# Fitting a nanobody to the strands and loops of a cupin

A site made of β-strands and short loops poses a chemical problem: a binder must cover small nonpolar patches while accommodating the backbone groups, hydroxyls and charges among them. Here that site belonged to a quercetin dioxygenase-like cupin family protein from Actinoplanes. Nothing was assayed; all structures and binding effects were model predictions.

Target sequence: MTALRHMATLSEESADGEFGTRCQRVFPLNLIDDETLGAMGCWLEPGRQTEPDQHDQREMVFVTGGRGTLVSGAESTPLRAGDVVFIEKNHEHVVHCTDEPLTWFSVYWPLKETR

Starting nanobody: QVQLVESGGGLVQAGDSLRLSCAASGRTDSDSFTGWFRQALGKEREFVAVISYNGAYTYYTDSVKGRFTISRDNAKNTVYLQMNSLKPEDTAVYYCARVDLTGPVGLDDPGYYDYWGQGTQVTVSS

Backbone model:
Amino acid sequence: MTALRHMATLSEESADGEFGTRCQRVFPLNLIDDETLGAMGCWLEPGRQTEPDQHDQREMVFVTGGRGTLVSGAESTPLRAGDVVFIEKNHEHVVHCTDEPLTWFSVYWPLKETR
Amino acid sequence: QVQLVESGGGLVQAGDSLRLSCAASGRTDSDSFTGWFRQALGKEREFVAVISYNGAYTYYTDSVKGRFTISRDNAKNTVYLQMNSLKPEDTAVYYCARVDLTGPVGLDDPGYYDYWGQGTQVTVSS
């Protein structure tokens, strides 16, 4: 195994999903170290939103294209290409967009030590 | 440039229903939120409900969940608050307000809202 590893090339054509949200899981990150990370690219059609999501992982969202909004309860922040947003564990959240498709890459952890 | 006008307030009895309207004019913003706040005599203005521009996200204060419904009709540029099962403690001046997101906000905090209507009185007698 070399020091360099090509993990994925993100492509909407490789993404799966319903209702205008499609996600491509980059991998189970177990191959990297003792701590496991999840990662995925997501594509959201204009006028759509994700289902409410809540998990026992922290998440960073790297907005790769378009514009939208992240909401959690009464908290809300705009999402624009180039933004990086953190989501604390166990907080229900929804991503939505209106006029433009929204694309992002998420990294979430820990993946393995769910109890 | 953005104006909000509430209507639909009035005097009703406990258990009745009432629908408030918030008609907006001027610039639209697809990243905006529109909400309802209320202020009872001698109390601070409190959050009631909020809706996203596309109508997909709504959020309510606990005391009105299941009784109040916020909705919008973008063809009319109007936001509604349907208030069912009204109680005397719902008596207040109801304000609609709008925030255009430029950064993180607390949707339940009136201090973040940029545009306000003048209010409409709702009085619920027992």

Numbering runs sequentially along each chain and follows no antibody scheme. Initially, the binder's CDR1 loop paired Asp31 with target Arg67 and Arg80 and laid Phe33 across target Thr69, Val71 and Ser76. CDR2 reached target Gln49, Val71, Gly73 and Ala74. In CDR3, binder Val105 and Leu107 formed backbone-to-backbone hydrogen bonds with target Ser76 and Ala74, respectively. Each round began from the running best.

## Round 1: proline 104 to tyrosine, glycine 106 to arginine

Together, these CDR3 mutations were predicted to improve binding. Binder Pro104 had rested against target Thr77, whereas Tyr104 lay against target Glu75 and hydrogen-bonded to it. Binder Arg106 only grazed target Ala74 and Glu75. Both a hydroxyl donor and a positive charge plausibly suited the glutamate, so neither could be credited alone. Both were carried forward.

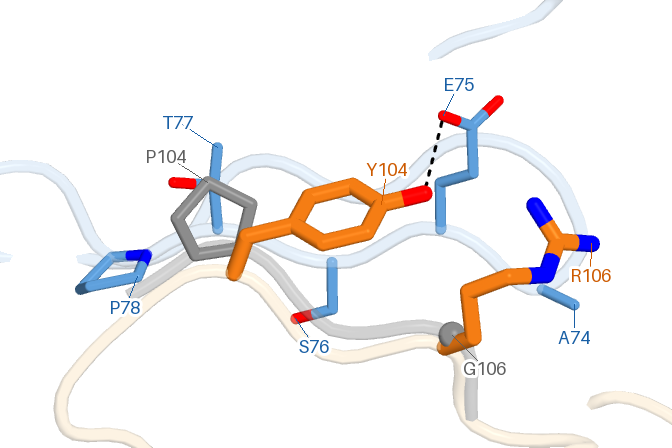
Proline 104 to tyrosine and glycine 106 to arginine, with old side chains gray, new ones orange and target Ala74 through Pro78 blue. Throughout, dashed lines are the polar contacts of just the one model drawn; the discussion ignores those that don't recur across predictions.

## Round 2: tyrosine 57 to phenylalanine

This CDR2 mutation was predicted to impair binding and was dropped. The ring still met target Val71, but without its hydroxyl it lost the hydrogen bond to the backbone of target Gly73. A ring this bulky may have needed that polar anchor to be worth accommodating.

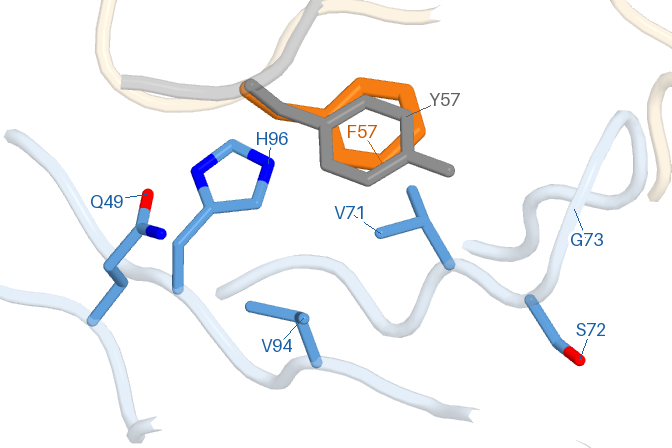
Tyrosine 57 to phenylalanine, near target Val71 and Gly73.

## Round 3: tyrosine 59 to phenylalanine

Predicted binding was essentially unchanged, and the binder kept Tyr59. Either ring at this CDR2 position covered target Gly73 and Ala74, suggesting that a flat face against these small loop residues mattered more than the hydroxyl.

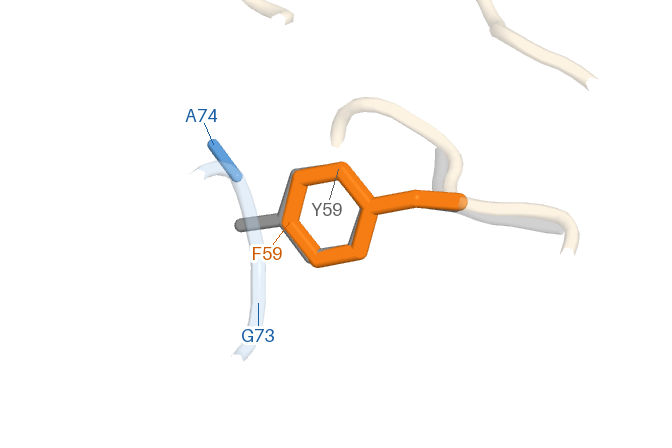
Tyrosine 59 to phenylalanine, beside target Gly73 and Ala74.

## Round 4: glycine 103 to lysine, tyrosine 104 to serine

This pair left predicted binding about level and was not adopted. Binder Lys103, like the glycine, only skimmed the target. Binder Ser104 gave up the contacts with target Glu75 but hydrogen-bonded to target Thr77, so one polar interaction may have replaced another.

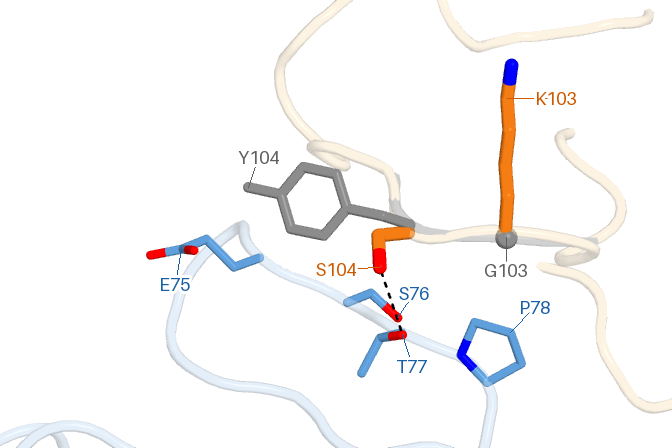
Glycine 103 to lysine and tyrosine 104 to serine, along target Glu75 through Pro78.

## Round 5: glycine 103 to proline, tyrosine 104 to isoleucine

These mutations were predicted to impair binding, and the running best stood. Binder Ile104 leaned on target Thr77 instead of Glu75 and offered no hydrogen bond, while binder Pro103 made little contact. The cost could have come from isoleucine's branched, nonpolar side chain or from proline constraining the loop.

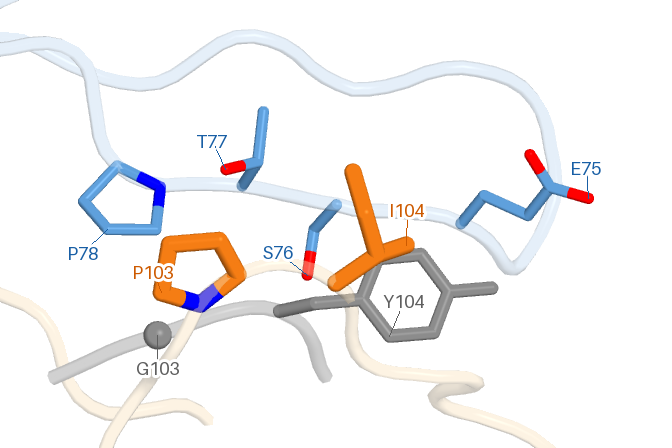
Glycine 103 to proline and tyrosine 104 to isoleucine, along target Glu75 through Pro78.

## Round 6: tyrosine 104 to phenylalanine

The mutation made no appreciable difference to predicted binding, so binder Tyr104 stayed. Phenylalanine remained against target Glu75 without hydrogen-bonding to it. That bond therefore seemed dispensable while a ring was present, perhaps because water could satisfy the glutamate equally well.

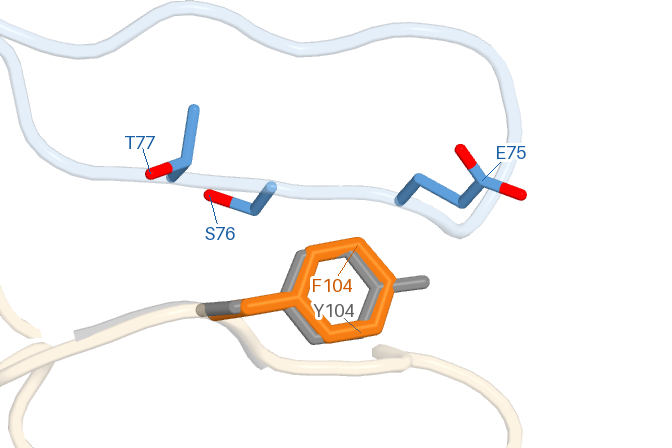
Tyrosine 104 to phenylalanine, near target Glu75, Ser76 and Thr77.

## Round 7: serine 52 to threonine, asparagine 54 to glycine

Predicted binding held steady, and neither CDR2 mutation was kept. With its extra methyl group, binder Thr52 settled against target His96, which serine had only brushed. Binder Gly54 lost the asparagine's contact with target Thr98. The gain and loss may have cancelled.

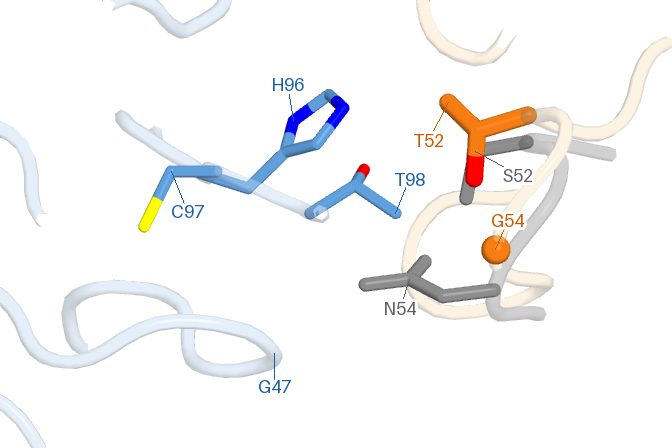
Serine 52 to threonine and asparagine 54 to glycine, near target Gly47, His96 and Thr98.

## Round 8: tyrosine 104 to threonine, leucine 107 to tyrosine

This combination was predicted to impair binding severely and was discarded. Binder Tyr104 had engaged target Glu75, and binder Leu107 had fitted against target Ala74 and Ser76. The mutant could not be placed reliably on the target, leaving no new contacts to interpret. Crowding by the larger residue at binder position 107 was one possibility.

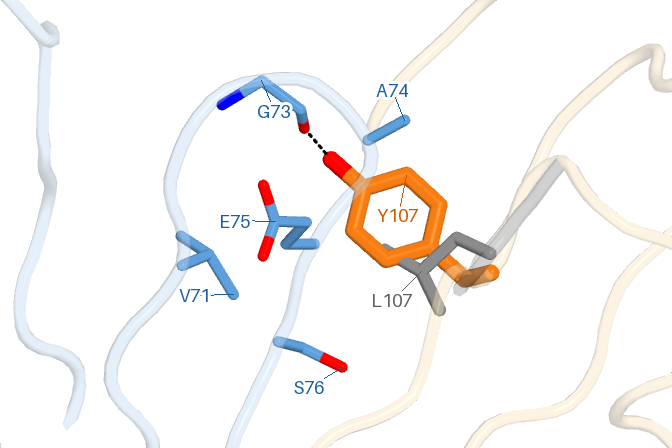
Leucine 107 to tyrosine, with target Val71 and Gly73 through Ser76.

## Round 9: tyrosine 57 to proline, tyrosine 59 to arginine

Replacing both rings was predicted to impair binding, so both tyrosines remained. Binder Pro57 lost the contacts with target Val71 and Gly73, while binder Arg59 still lay against target Gly73 and Ala74. The lost contacts offered a likely explanation, though backbone distortion or the new charge could also have contributed.

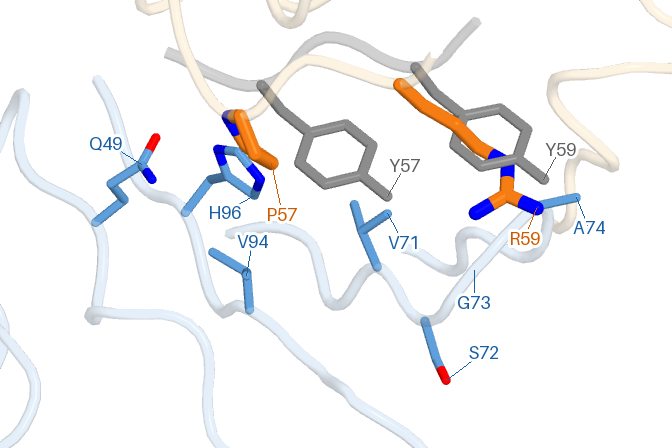
Tyrosine 57 to proline and tyrosine 59 to arginine, near target Val71, Gly73 and Ala74.

## Round 10: tyrosine 57 to valine

Binding was predicted to stay about the same, and the running best was retained. Binder Val57 lost the hydrogen bond to target Gly73, as phenylalanine had, but touched target His96 as well as Val71. The bond was evidently not essential; the compact side chain's different packing may have compensated.

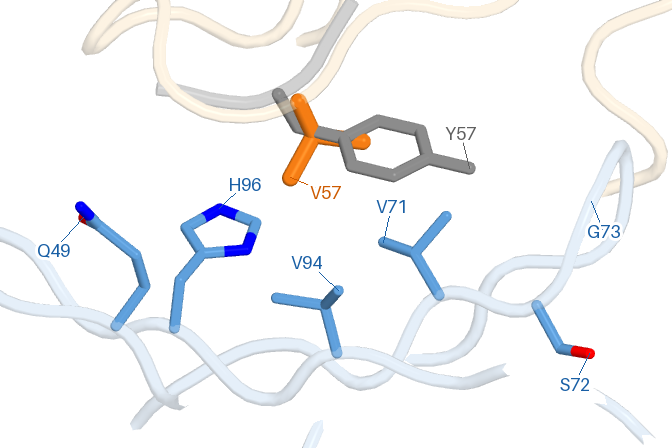
Tyrosine 57 to valine, near target Val71, Gly73 and His96.

## Round 11: leucine 107 to isoleucine

This mutation was predicted to impair binding and was set aside. Binder Ile107 preserved both the backbone bond to target Ala74 and the packing against target Ala74 and Ser76, so its own contacts did not explain the result. Elsewhere, binder Phe33 traded target Thr69 for Val71.

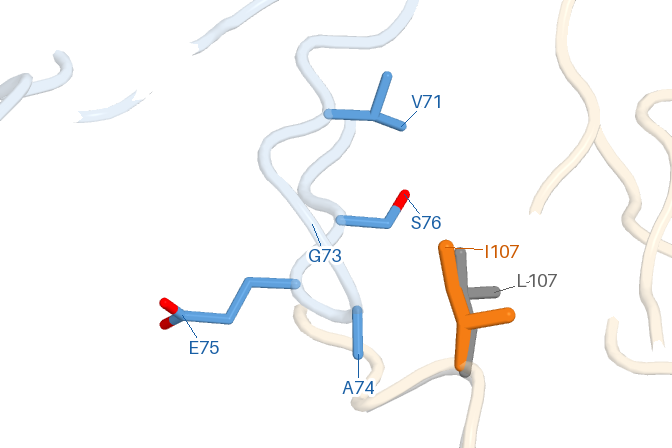
Leucine 107 to isoleucine, beside target Ala74 and Ser76.

## Round 12: asparagine 54 to aspartate, tyrosine 59 to glutamine

The pair was predicted to impair binding greatly and was rejected. Binder Asp54 stayed against target Thr98 and gained a hydrogen bond to target His96. However, binder Gln59 scarcely reached target Gly73 and Ala74, and binder Leu107 lost its packing against that alanine. Uncovering this loop, or partly burying a new negative charge, may have outweighed the added bond.

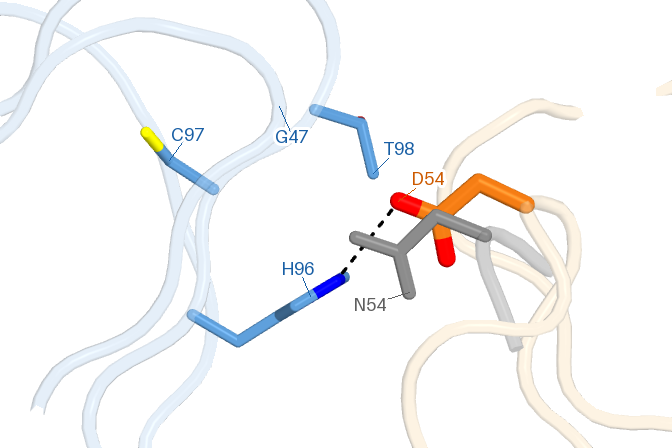
Asparagine 54 to aspartate, near target His96 and Thr98.

## Round 13: asparagine 54 to isoleucine

This mutation was predicted to improve binding and joined the running best. Binder Asn54 had touched target Thr98, whereas Ile54 rested on target Gly47. Glycine leaves its backbone accessible, which may have suited a nonpolar side chain. Binder Ser30, Phe33 and Leu101 also gained contacts with target Thr98, Val71 and Ser76, respectively.

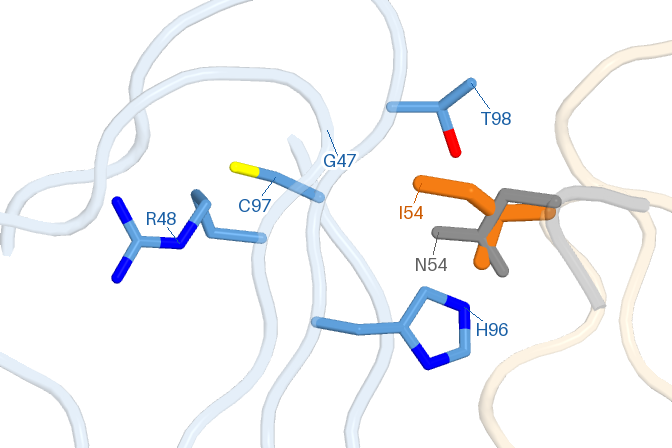
Asparagine 54 to isoleucine, near target Gly47, Arg48 and Thr98.

## Round 14: serine 30 to glycine, tyrosine 59 to proline

These mutations were predicted to impair binding sharply, and neither was kept. In CDR1, binder Gly30 lost serine's hydrogen bonds to target Thr98 and Asp99, while in CDR2 Pro59 merely brushed target Gly73. The salt bridge from binder Asp31 to target Arg80 also disappeared. Two separate patches seemed to loosen, and their costs could not be separated.

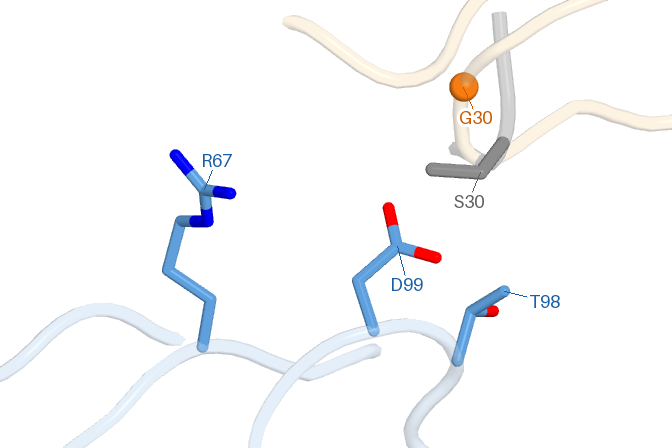
Serine 30 to glycine, near target Arg67, Thr98 and Asp99.

## Round 15: leucine 107 to lysine

Lysine was predicted to impair binding strongly, so the binder kept Leu107. It retained leucine's contacts and added hydrogen bonds to target Ser76 and the backbone of target Gly73, Ala74 and Glu75. These may not have repaid the cost of stripping water from a charged amine. Binder Ser30 and Ala56 also lost backbone hydrogen bonds to target Thr98 and Gln49, respectively.

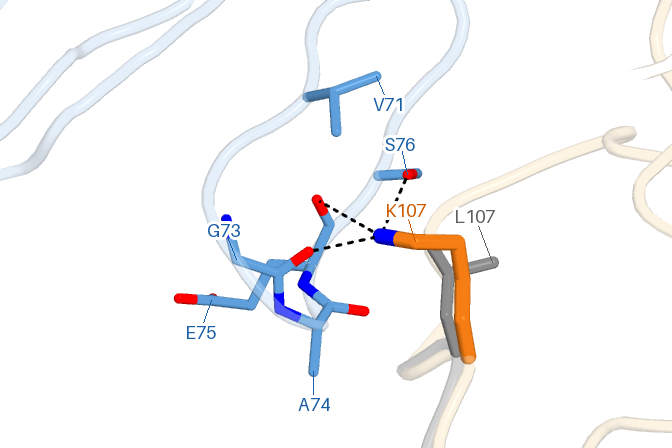
Leucine 107 to lysine, beside target Gly73 through Ser76.

## Round 16: tyrosine 53 to tryptophan

Enlarging this CDR2 ring was predicted to impair binding, and the mutation was dropped. Binder Tyr53 had grazed target Thr98, but Trp53 found no lasting contact. Its bulk may have disturbed CDR1, which lost hydrogen bonds to target Thr98 and Asp99 and the salt bridge to target Arg80. A new salt bridge between binder Arg106 and target Glu75 apparently did not compensate.

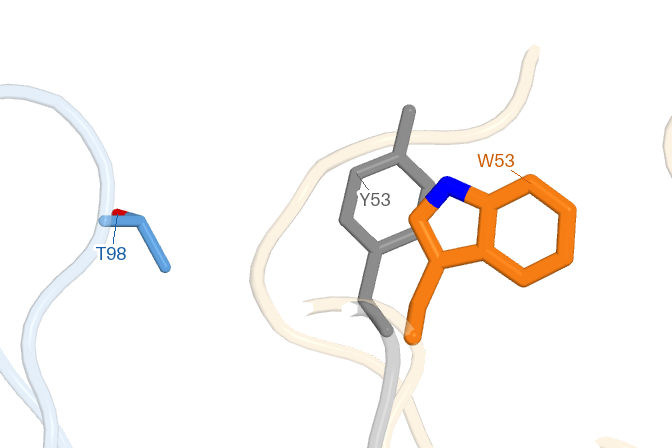
Tyrosine 53 to tryptophan, near target Thr98.

## Round 17: serine 52 to asparagine, leucine 101 to threonine

This pair was predicted to improve binding and was carried forward. Binder Asn52 reached farther than serine, lying against target His96 and hydrogen-bonding to both it and target Gln49. In CDR3, Thr101 gave up leucine's packing along target Ser76 through Pro78. An amide able to donate and accept hydrogen bonds plausibly supplied the gain, but neither mutation was tested alone.

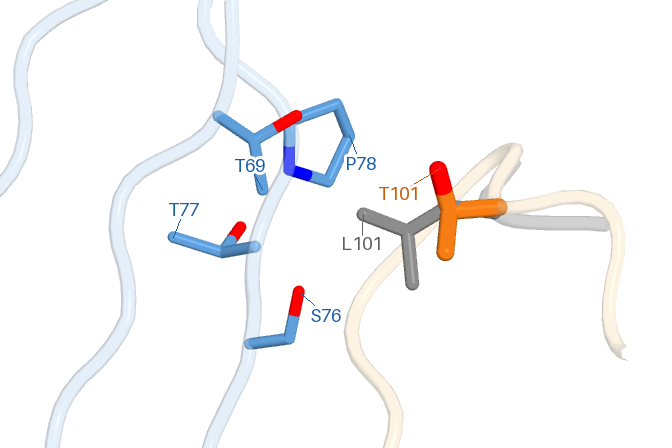
Leucine 101 to threonine, near target Thr69 and Ser76 through Pro78.

## The resulting design

The overall best came from round 17: QVQLVESGGGLVQAGDSLRLSCAASGRTDSDSFTGWFRQALGKEREFVAVINYIGAYTYYTDSVKGRFTISRDNAKNTVYLQMNSLKPEDTAVYYCARVDTTGYVRLDDPGYYDYWGQGTQVTVSS

It carried serine 52 to asparagine, asparagine 54 to isoleucine, leucine 101 to threonine, proline 104 to tyrosine and glycine 106 to arginine. Together they were predicted to improve binding greatly over the start, with moderate confidence in the modelled interface.

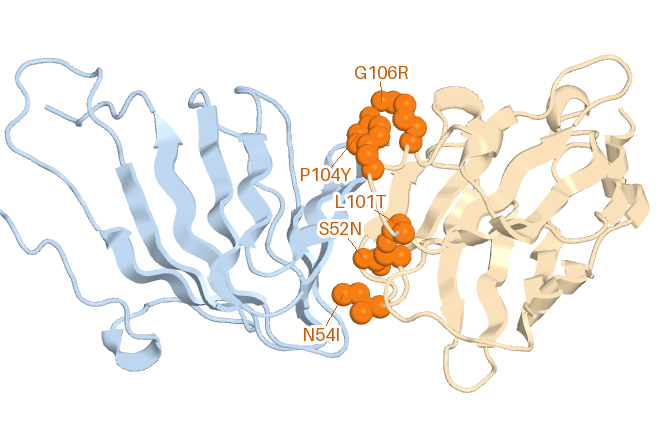
The whole final complex, with the target pale blue, the binder pale orange and side chains that differ from the start as orange spheres.

## What this target wants from a binder

The predictions favored a binder that paired its backbone at positions 105 and 107 with target Ser76 and Ala74. Leucine was preferred at binder position 107, where even isoleucine fell short. The best design also kept binder Ser30 and Asp31 as polar anchors to target Thr98, Asp99 and Arg67, with binder Phe33 covering the strands.

In CDR2, the predictions favored nonpolar isoleucine at 54, tyrosine or valine at 57 against target Val71, and an aromatic ring at 59 over target Gly73 and Ala74, although nonaromatic residues at 59 appeared only in pairs. Binder Asn52, bridging target Gln49 and His96, was favored together with binder Thr101. In CDR3, Tyr104 was favored together with Arg106, and phenylalanine served about as well against target Glu75.

The predictions argued against lysine at binder position 107, tryptophan at 53 and phenylalanine at 57. Every pair that introduced a proline also fared worse. Extra hydrogen bonds or salt bridges were no guarantee of better predicted binding when existing contacts were lost along the way.